User: The target is 4a-hydroxytetrahydrobiopterin dehydratase from Betaproteobacteria.

Target sequence: MAYNVKEIEEKLSLRCNTWSYIFPSIEKKFLTSNFDASIRMANEIAKIANHLDHHPELIFRHNALIIKTHTHSASGITDKDFDLAEKIDQLLST

Starting antibody Fv, numbered sequentially along each chain: VH: QVQLVQSGAEVKKPGASVKVSCKAFGYTFTKRDIHWVRQAPGQGLEWVGWIRPIDGETNYAQKFQGRVTMTRDTSISTAYMELSRLRSDDTAVYYCARYADGTLGLGIWGQGTMVTVSS VL: DIQMTQSPSSVSASVGDRVTIACRASESFNILINWYQQRPGKAPQLLIYADDDLVSGVPSRFSGSGSGTDFTLTINSLQPEDFATYYCQQDKHKSSTFGGGTKLEIK

Structure prediction before any mutation:
């Protein structure tokens, strides 16, 4: 179920090419204009996470939100992580 | 700019198949799923299924399992829906659609393709 | 597949009225609700996604609410252009279902 490194990089390039693999997660940093914008972004991500039943780690900085995801039950990266990253990109990427 | 353009109207007899095309313009075709939705005359919307163009993965509504096949040709940015063993109650307008950017809903729709199934 | 029950099937109302349309899902787990407006002879238009997020350009008199299995679309102060058919849609990961529709007619 969990992908190896080569498979992860292939999936990233095809589905989520603005995300990076940084062991043990795939992650993306979104720049934001202020902390309130980061909070609004996180609230929308929460809707997606609950919808997919797959929840990321969120790291708040004053002008950025960092989103990290991996699949605990598989001790690695699965399609759940790519599905989450895709929907986040669909909603939040320009 | 972003646009989905569908093939023209079709008239079919019961038992035949129909293949409707949906050509994408103004965006990277492989980055967005294509959904198919139909509407019989005077009736509501009915979701048929979707296809992910990057890898060809599909999901179909249970009602259409075994009769619908969705495919795509990424070289011409075109999705297809083929419905087989047609019956008169398959008479409908068939739409392709994708999510509007910055949303999680079907905000970009093709113009629709009328498929009429009659003896 | 999740079943979506939409009510009422039709409603007559006047310009300036407040109208509420309901949508009930057969399951509450991991669903998000979208709302669409469809004028005769036209493709549907997305109004609201993810239960309560208003699409850019849609008038603020439209709002969505609800949770669990029960969701509503509210139109405050109806305008002449609002007389159309409205659909809810559940979007569960990798599958979807529309409600039966609500026709909003001028009284």
């Amino acid at each position: 179920m969990a992908y190896n490194v080569k498979e992860i990089e292939e999936k990233l390039s095809l589905r989520c090419n603005t995300w990076s693999y940084i062991f043990p997660s795939i992650e993306k940093k979104f720049l934001t204009s202020n902390f309130d914008a980061s909070i609004r972004m996180a609230n929308e991500i929460a809707k997606i996470a609950n919808h997919l039943d797959h929840h990321p780690e969120l790291i708040f900085r004053h002008n950025a939100l960092i989103i990290k995801t991996h699949t605990h039950s598989a001790s690695g990266i699965t399609d759940k992580d790519f599905d989450l990253a895709e929907k986040i990109d669909q909603l939040l990427s320009t | 700019q972003v646009q989905l353009v569908q093939s023209g109207a079709e008239v079919k007899k019961p038992g035949a198949s129909v293949k409707v095309s949906c050509k994408a313009f103004g965006y990277t075709f492989t980055k967005r799923d294509i959904h198919w939705v139909r509407q019989a005359p005077g009736q509501g919307l009915e979701w048929v299924g979707w296809i992910r163009p990057i890898d060809g993965e599909t999901n179909y509504a249970q009602k259409f399992q075994g009769r619908v096949t969705m495919t795509r040709d990424t070289s011409i940015s075109t999705a297809y829906m083929e419905l087989s063993r047609l019956r008169s109650d398959d008479t409908a307008v068939y739409y392709c659609a994708r999510y509007a950017d910055g949303t999680l809903g079907l905000g970009i729709w093709g113009q629709g393709t009328m498929v009429t199934v009659s003896s | 597949d999740i079943q979506m029950t939409q009510s009422p099937s039709s409603v007559s109302a006047s310009v300036g009225d407040r109208v509420t349309i309901a949508c009930r899902a057969s399951e509450s787990f991991n669903i998000l609700i979208n709302w669409y407006q469809q004028r005769p002879g036209k493709a549907p238009q997305l109004l609201i996604y993810a239960d309560d997020d208003l699409v850019s350009g849609v008038p603020s008199r439209f709002s969505g609410s609800g949770s669990g299995t029960d969701f509503t679309l509210t139109i405050n102060s109806l305008q002449p252009e609002d007389f159309a058919t409205y659909y809810c849609q559940q979007d569960k990961h990798k599958s979807s279902t529309f409600g039966g529709g609500t026709k909003l007619e001028i009284k």

All structures and binding effects here come from computed models of the complex, not from measurements.

I'm thinking about heavy-chain R32Y + light-chain F29E. Worth it?

Advisor: Probably not; binding is predicted to fall. Heavy-chain R32 in CDR-H1 hydrogen-bonds to target Q90, and light-chain F29 in CDR-L1 rests against target D53. Neither replacement keeps a stable contact, and CDR-H3 loses part of its hold on target Q90. The starting design remains the current lead.

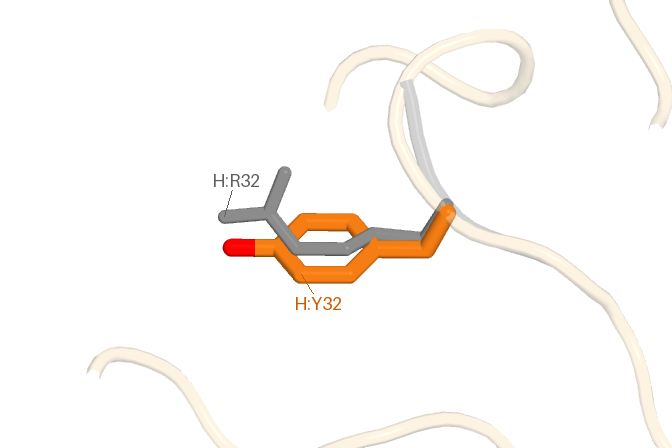
Heavy-chain R32Y, with the old binder overlaid on the new pose, the old side chain gray and the new orange; target residues, blue elsewhere, are too distant to appear. Throughout, dashed lines are the polar contacts of just the one model drawn; some don't hold up in repeat predictions, and the text doesn't count them.

User: Is it true that heavy-chain D33K + R52M would leave binding unaffected?

Advisor: No, predicted binding rises. In CDR-H2, R52 puts a positive charge near target R15, whereas M52 lies against that arginine, and heavy-chain D55 and E57 now form salt bridges to it. Relieved repulsion is a plausible reason. Heavy-chain position 33 has no stable contact before or after, though its share cannot be separated. This mutant becomes the current lead.

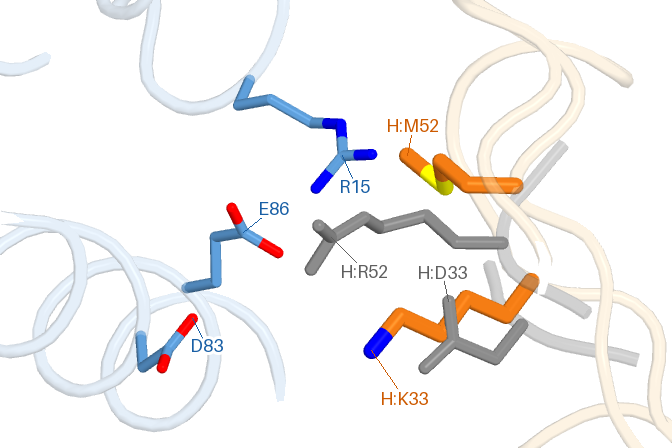
Heavy-chain D33K + R52M with target R15, D83 and E86.

User: Does light-chain Q90T + H93P hurt binding?

Advisor: No, it is predicted to help. In CDR-L3, H93 has no lasting contact in the current lead, while proline nestles against target L52 and D83. Light-chain T90 only grazes target H51, and heavy-chain Y99 gains a hydrogen bond to target K87. The loop may simply fit better. Both edits carry forward.

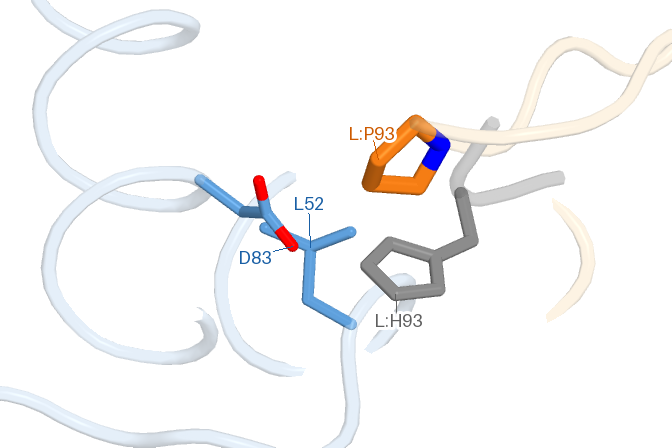
Light-chain H93P with target L52 and D83.

User: My colleague thinks heavy-chain K33Y + E57K binds more poorly than the current lead. Is that so?

Advisor: Yes, the prediction agrees. Heavy-chain K33, which by now forms a salt bridge to target E86, gives way to a tyrosine that hydrogen-bonds there instead. Reversing the charge at heavy-chain position 57 removes its bridge to target R15, and heavy-chain M52 and D55 also let go of that arginine, which seems to favor acidic neighbors. Neither edit is kept.

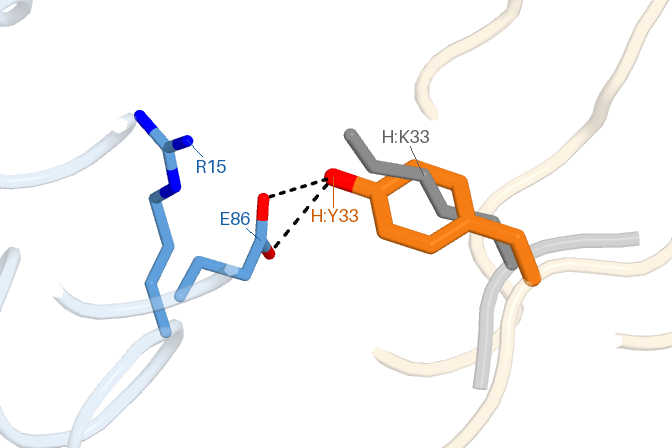
Heavy-chain K33Y with target R15 and E86.

User: Tell me plainly whether light-chain N30R + K92A helps or harms binding.

Advisor: It harms predicted binding. In CDR-L1, R30 keeps the backbone hydrogen bond to target H51 but leans on that histidine instead of target N50. In CDR-L3, alanine appears too short to replace the lysine's contact with target H51. Light-chain L32 also loses its backbone bond to the histidine. The current lead stands.

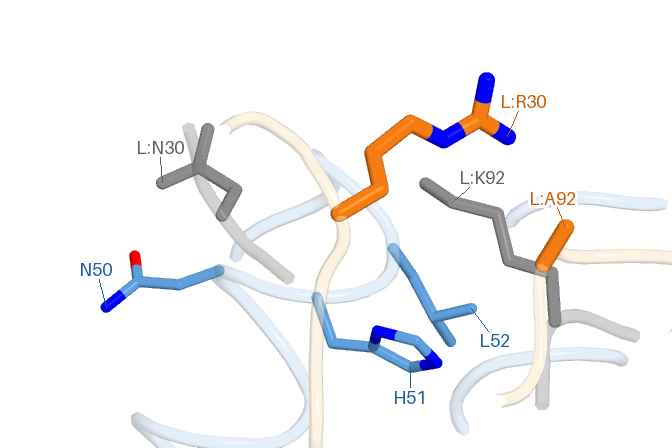
Light-chain N30R + K92A with target N50, H51 and L52.

User: Is heavy-chain R32H + D55W worth making?

Advisor: Probably not; weaker binding is expected. Heavy-chain H32 only brushes target Q90, where arginine makes a hydrogen bond. Heavy-chain W55 covers target L14 and R15 but cannot supply the aspartate's salt bridge, and heavy-chain M52 and E57 lose R15 as well. Bulk looks like a poor substitute for charge here. Both edits are dropped.

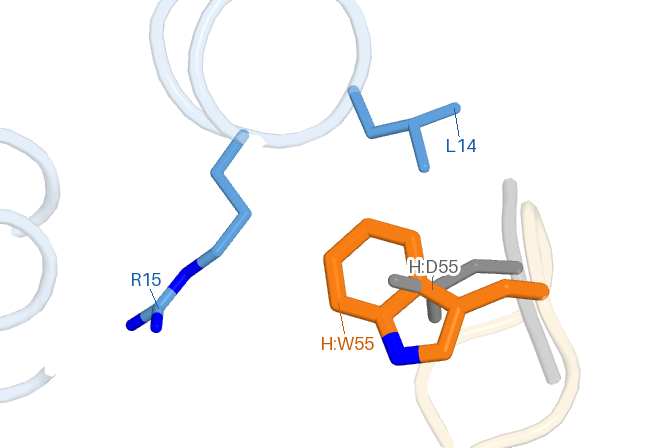
Heavy-chain D55W with target L14 and R15.

User: Would light-chain Y49L + T90N leave binding as it is?

Advisor: No, predicted binding drops sharply. Light-chain Y49, a framework residue, gives up a faint contact with target L91, while light-chain N90 skims target H51 just as threonine does. These small changes hardly explain so large a fall. The effect may be indirect, since backbone hydrogen bonds vanish from light-chain L32 to target H51 and from light-chain A50 to target K47. The current lead is unchanged.

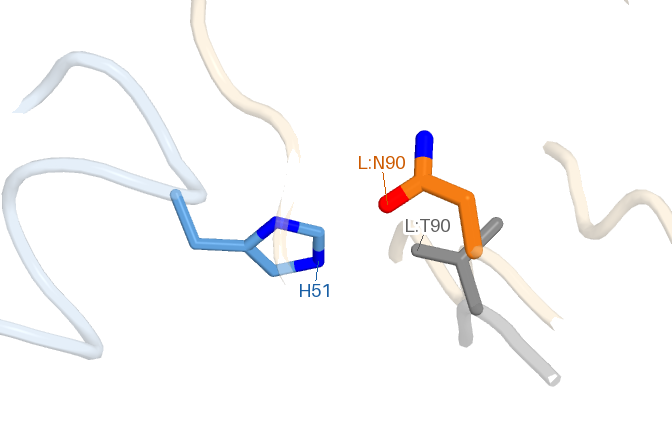
Light-chain T90N with target H51.

User: Does heavy-chain G102I + T103N hurt binding?

Advisor: Yes, it is predicted to hurt badly. In the current lead, these CDR-H3 residues hydrogen-bond through their backbone to target Q90, and the glycine also bonds to target S93. The mutant cannot be placed reliably on the target, so its contacts are unknown. A branched isoleucine may not allow the close approach or backbone shape that glycine permits. Neither edit carries forward.

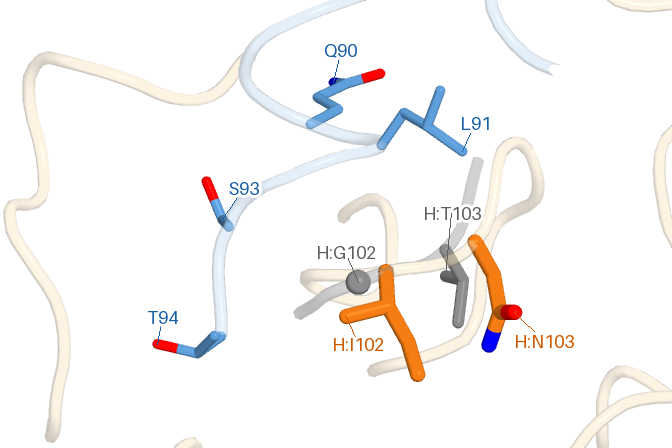
Heavy-chain G102I + T103N with target Q90, L91, S93 and T94.

User: Does heavy-chain I54P + light-chain I31W bind less well than the current lead, as my colleague suspects?

Advisor: Yes, modelled binding is weaker. The CDR-H2 proline still meets target L14, and the CDR-L1 tryptophan, like the isoleucine it replaces, scarcely reaches target H51, so the direct contacts do not explain it. Elsewhere, light-chain K94 gains a salt bridge to target D83, but light-chain P93 loses that aspartate and light-chain L32 loses its backbone bond to target H51. The mutant is set aside.

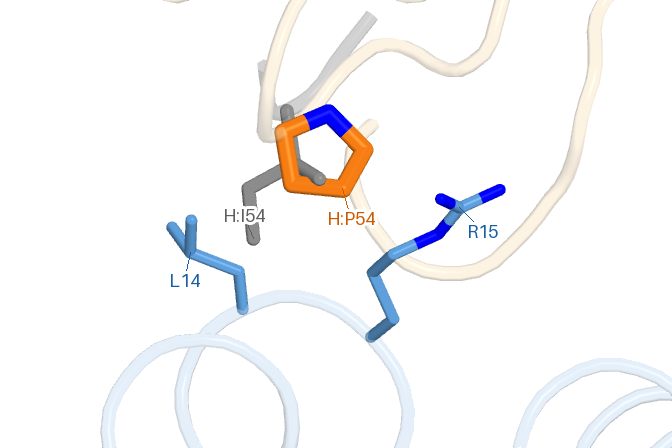
Heavy-chain I54P with target L14 and R15.

User: Plainly, does light-chain L32F + P93Y help or harm?

Advisor: It harms predicted binding, by a lot. Light-chain F32 retains the leucine's contacts with target K47 and H51 and adds I48. Light-chain Y93, however, finds no stable partner where proline sits against target L52 and D83. The larger rings may suit these loops poorly, though neither edit can be blamed alone. The current lead stays.

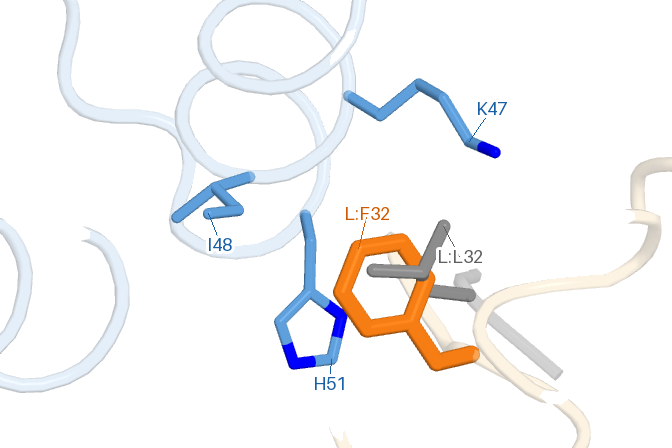
Light-chain L32F with target K47, I48 and H51.

User: I'm considering heavy-chain W50Y + light-chain D91P. Worth it?

Advisor: Probably not; a large loss of binding is predicted, and no dependable model of the complex emerges. Light-chain D91 in CDR-L3 makes a backbone hydrogen bond to target H51, which proline's constrained ring could disturb. Heavy-chain W50 in CDR-H2 has no stable target contact, but might support nearby loops. Both edits are discarded.

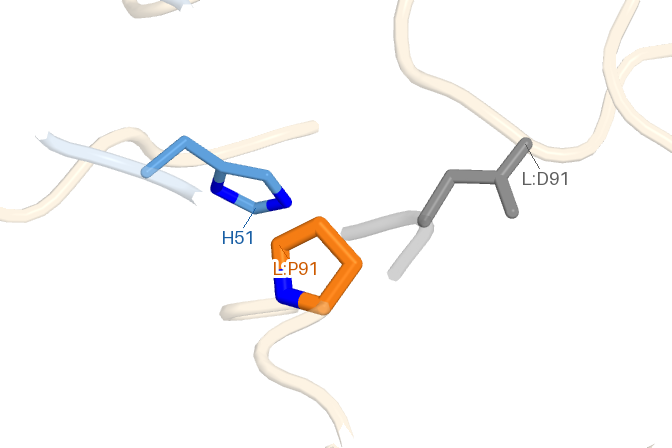
Light-chain D91P with target H51.

User: Is it true that heavy-chain M52R + light-chain P93H makes no difference to binding?

Advisor: No, binding is expected to drop. Both edits restore starting residues. Heavy-chain R52 touches target R15 but brings back the like charge, and the salt bridges from heavy-chain D55 and E57 disappear, again suggesting repulsion. Light-chain H93 lacks the proline's contacts with target L52 and D83. The current lead keeps its methionine and proline.

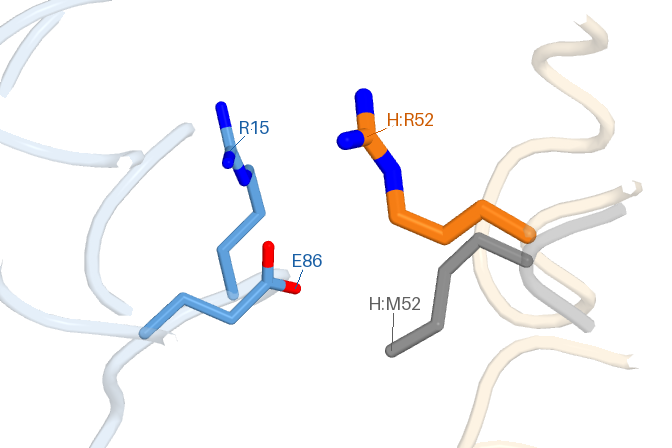
Heavy-chain M52R with target R15 and E86.

User: Does heavy-chain Y99T + T103Y hurt binding?

Advisor: Yes, it is predicted to hurt. In CDR-H3, T99 still lies against target Q90 but lacks the tyrosine's hydrogen bond to target K87. Heavy-chain Y103 merely grazes target Q90, and the backbone bonds to that glutamine from heavy-chain positions 100 and 103 are gone. A loosened loop is a likely cause. Neither edit is retained.

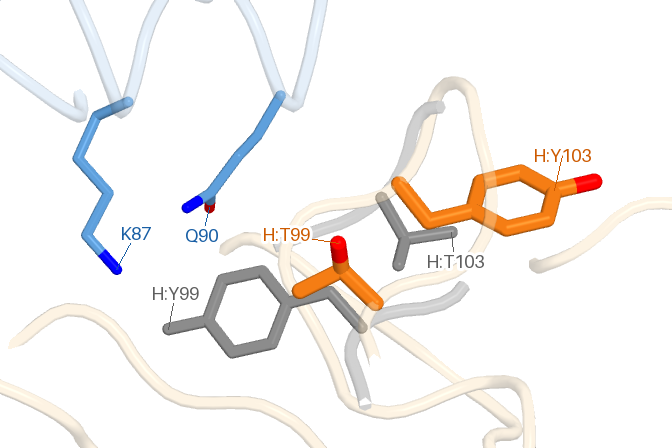
Heavy-chain Y99T + T103Y with target K87 and Q90.

User: My colleague expects light-chain D53N + P93H to bind more poorly than the current lead. Do you agree?

Advisor: No, predicted binding is comparable. Light-chain D53 in CDR-L2 forms a salt bridge to target K47 but sits near the like charge of target E44. Asparagine gives up the bridge and hydrogen-bonds to that glutamate. Light-chain H93 again loses the proline's contacts. The edits may offset each other, or each may matter little. The current lead is kept.

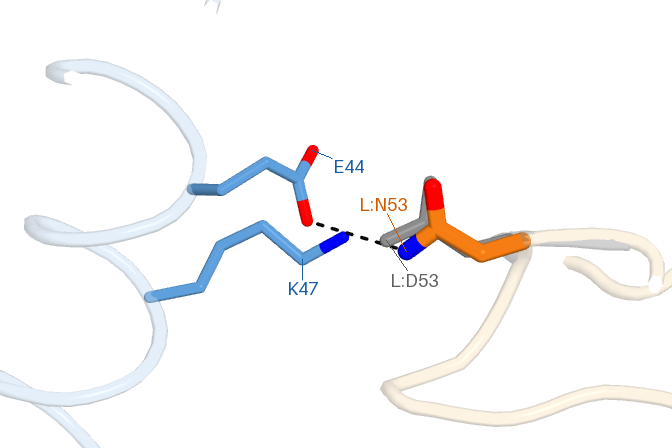
Light-chain D53N with target E44 and K47.

User: Tell me plainly whether heavy-chain Y99F + light-chain F29K helps or harms.

Advisor: It helps, according to the prediction. Without the hydroxyl, heavy-chain F99 loses the hydrogen bond to target K87, but it stays against target Q90. Light-chain position 29 has no stable contact either way. Light-chain L32 gains contact with target I48, while light-chain N30 loses its backbone bond to target H51. These shifts do not clearly explain the gain. Both edits join the current lead.

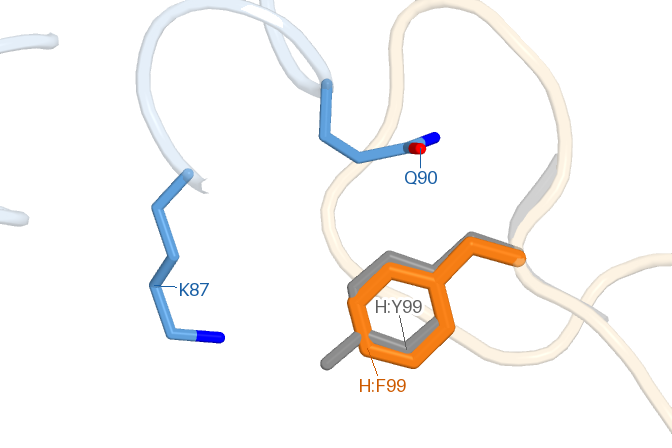
Heavy-chain Y99F with target K87 and Q90.

User: Which design is best overall?

Advisor: The one carrying heavy-chain D33K + R52M + Y99F and light-chain F29K + Q90T + H93P. It is predicted to bind far better than the starting design, and its interface is modelled with confidence.

Its sequence: VH: QVQLVQSGAEVKKPGASVKVSCKAFGYTFTKRKIHWVRQAPGQGLEWVGWIMPIDGETNYAQKFQGRVTMTRDTSISTAYMELSRLRSDDTAVYYCARFADGTLGLGIWGQGTMVTVSS VL: DIQMTQSPSSVSASVGDRVTIACRASESKNILINWYQQRPGKAPQLLIYADDDLVSGVPSRFSGSGSGTDFTLTINSLQPEDFATYYCQTDKPKSSTFGGGTKLEIK

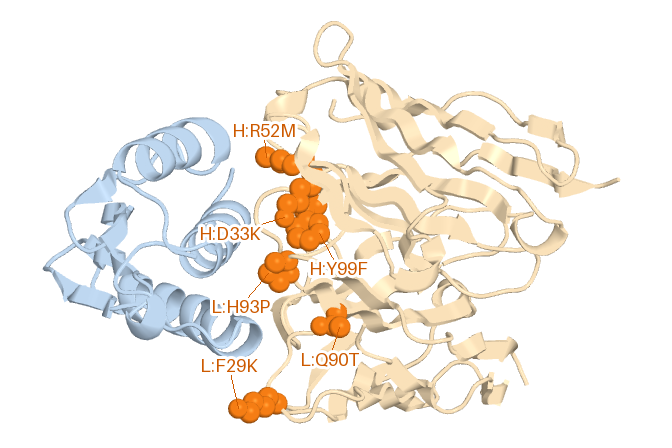
The whole final complex, with the target pale blue, the binder pale orange and side chains that differ from the start as orange spheres.

User: What does this target want from a binder?

Advisor: Around target L14 and R15, the predictions favor nonpolar heavy-chain I54 and M52 alongside acidic D55 and E57. At target Q90 and S93, they favor a closely fitting CDR-H3 backbone, with heavy-chain G102 and T103 preserved. Heavy-chain F99 supplies a ring that apparently needs no hydroxyl, and heavy-chain L104 a nonpolar side chain against target I48, K87, Q90 and L91.

In the light chain, the favored design has L32 against target K47, I48 and H51, with light-chain D91 and K92 also holding that histidine. Acidic light-chain D52 and D91 pair with target K47 and K87 respectively. Compact light-chain P93 fits against target L52 and D83, although histidine is tolerated there alongside light-chain D53N.

Because every mutant pairs edits, advice on any one position is an inference. With that limit, the predictions argue against positive charge at heavy-chain 52 or 57, bulky replacements at heavy-chain 55, 102 or 103, large rings at light-chain 32 and 93 together, and edits that disturb the backbone bonds from CDR-H3 to target Q90 or from light-chain L32 and D91 to target H51.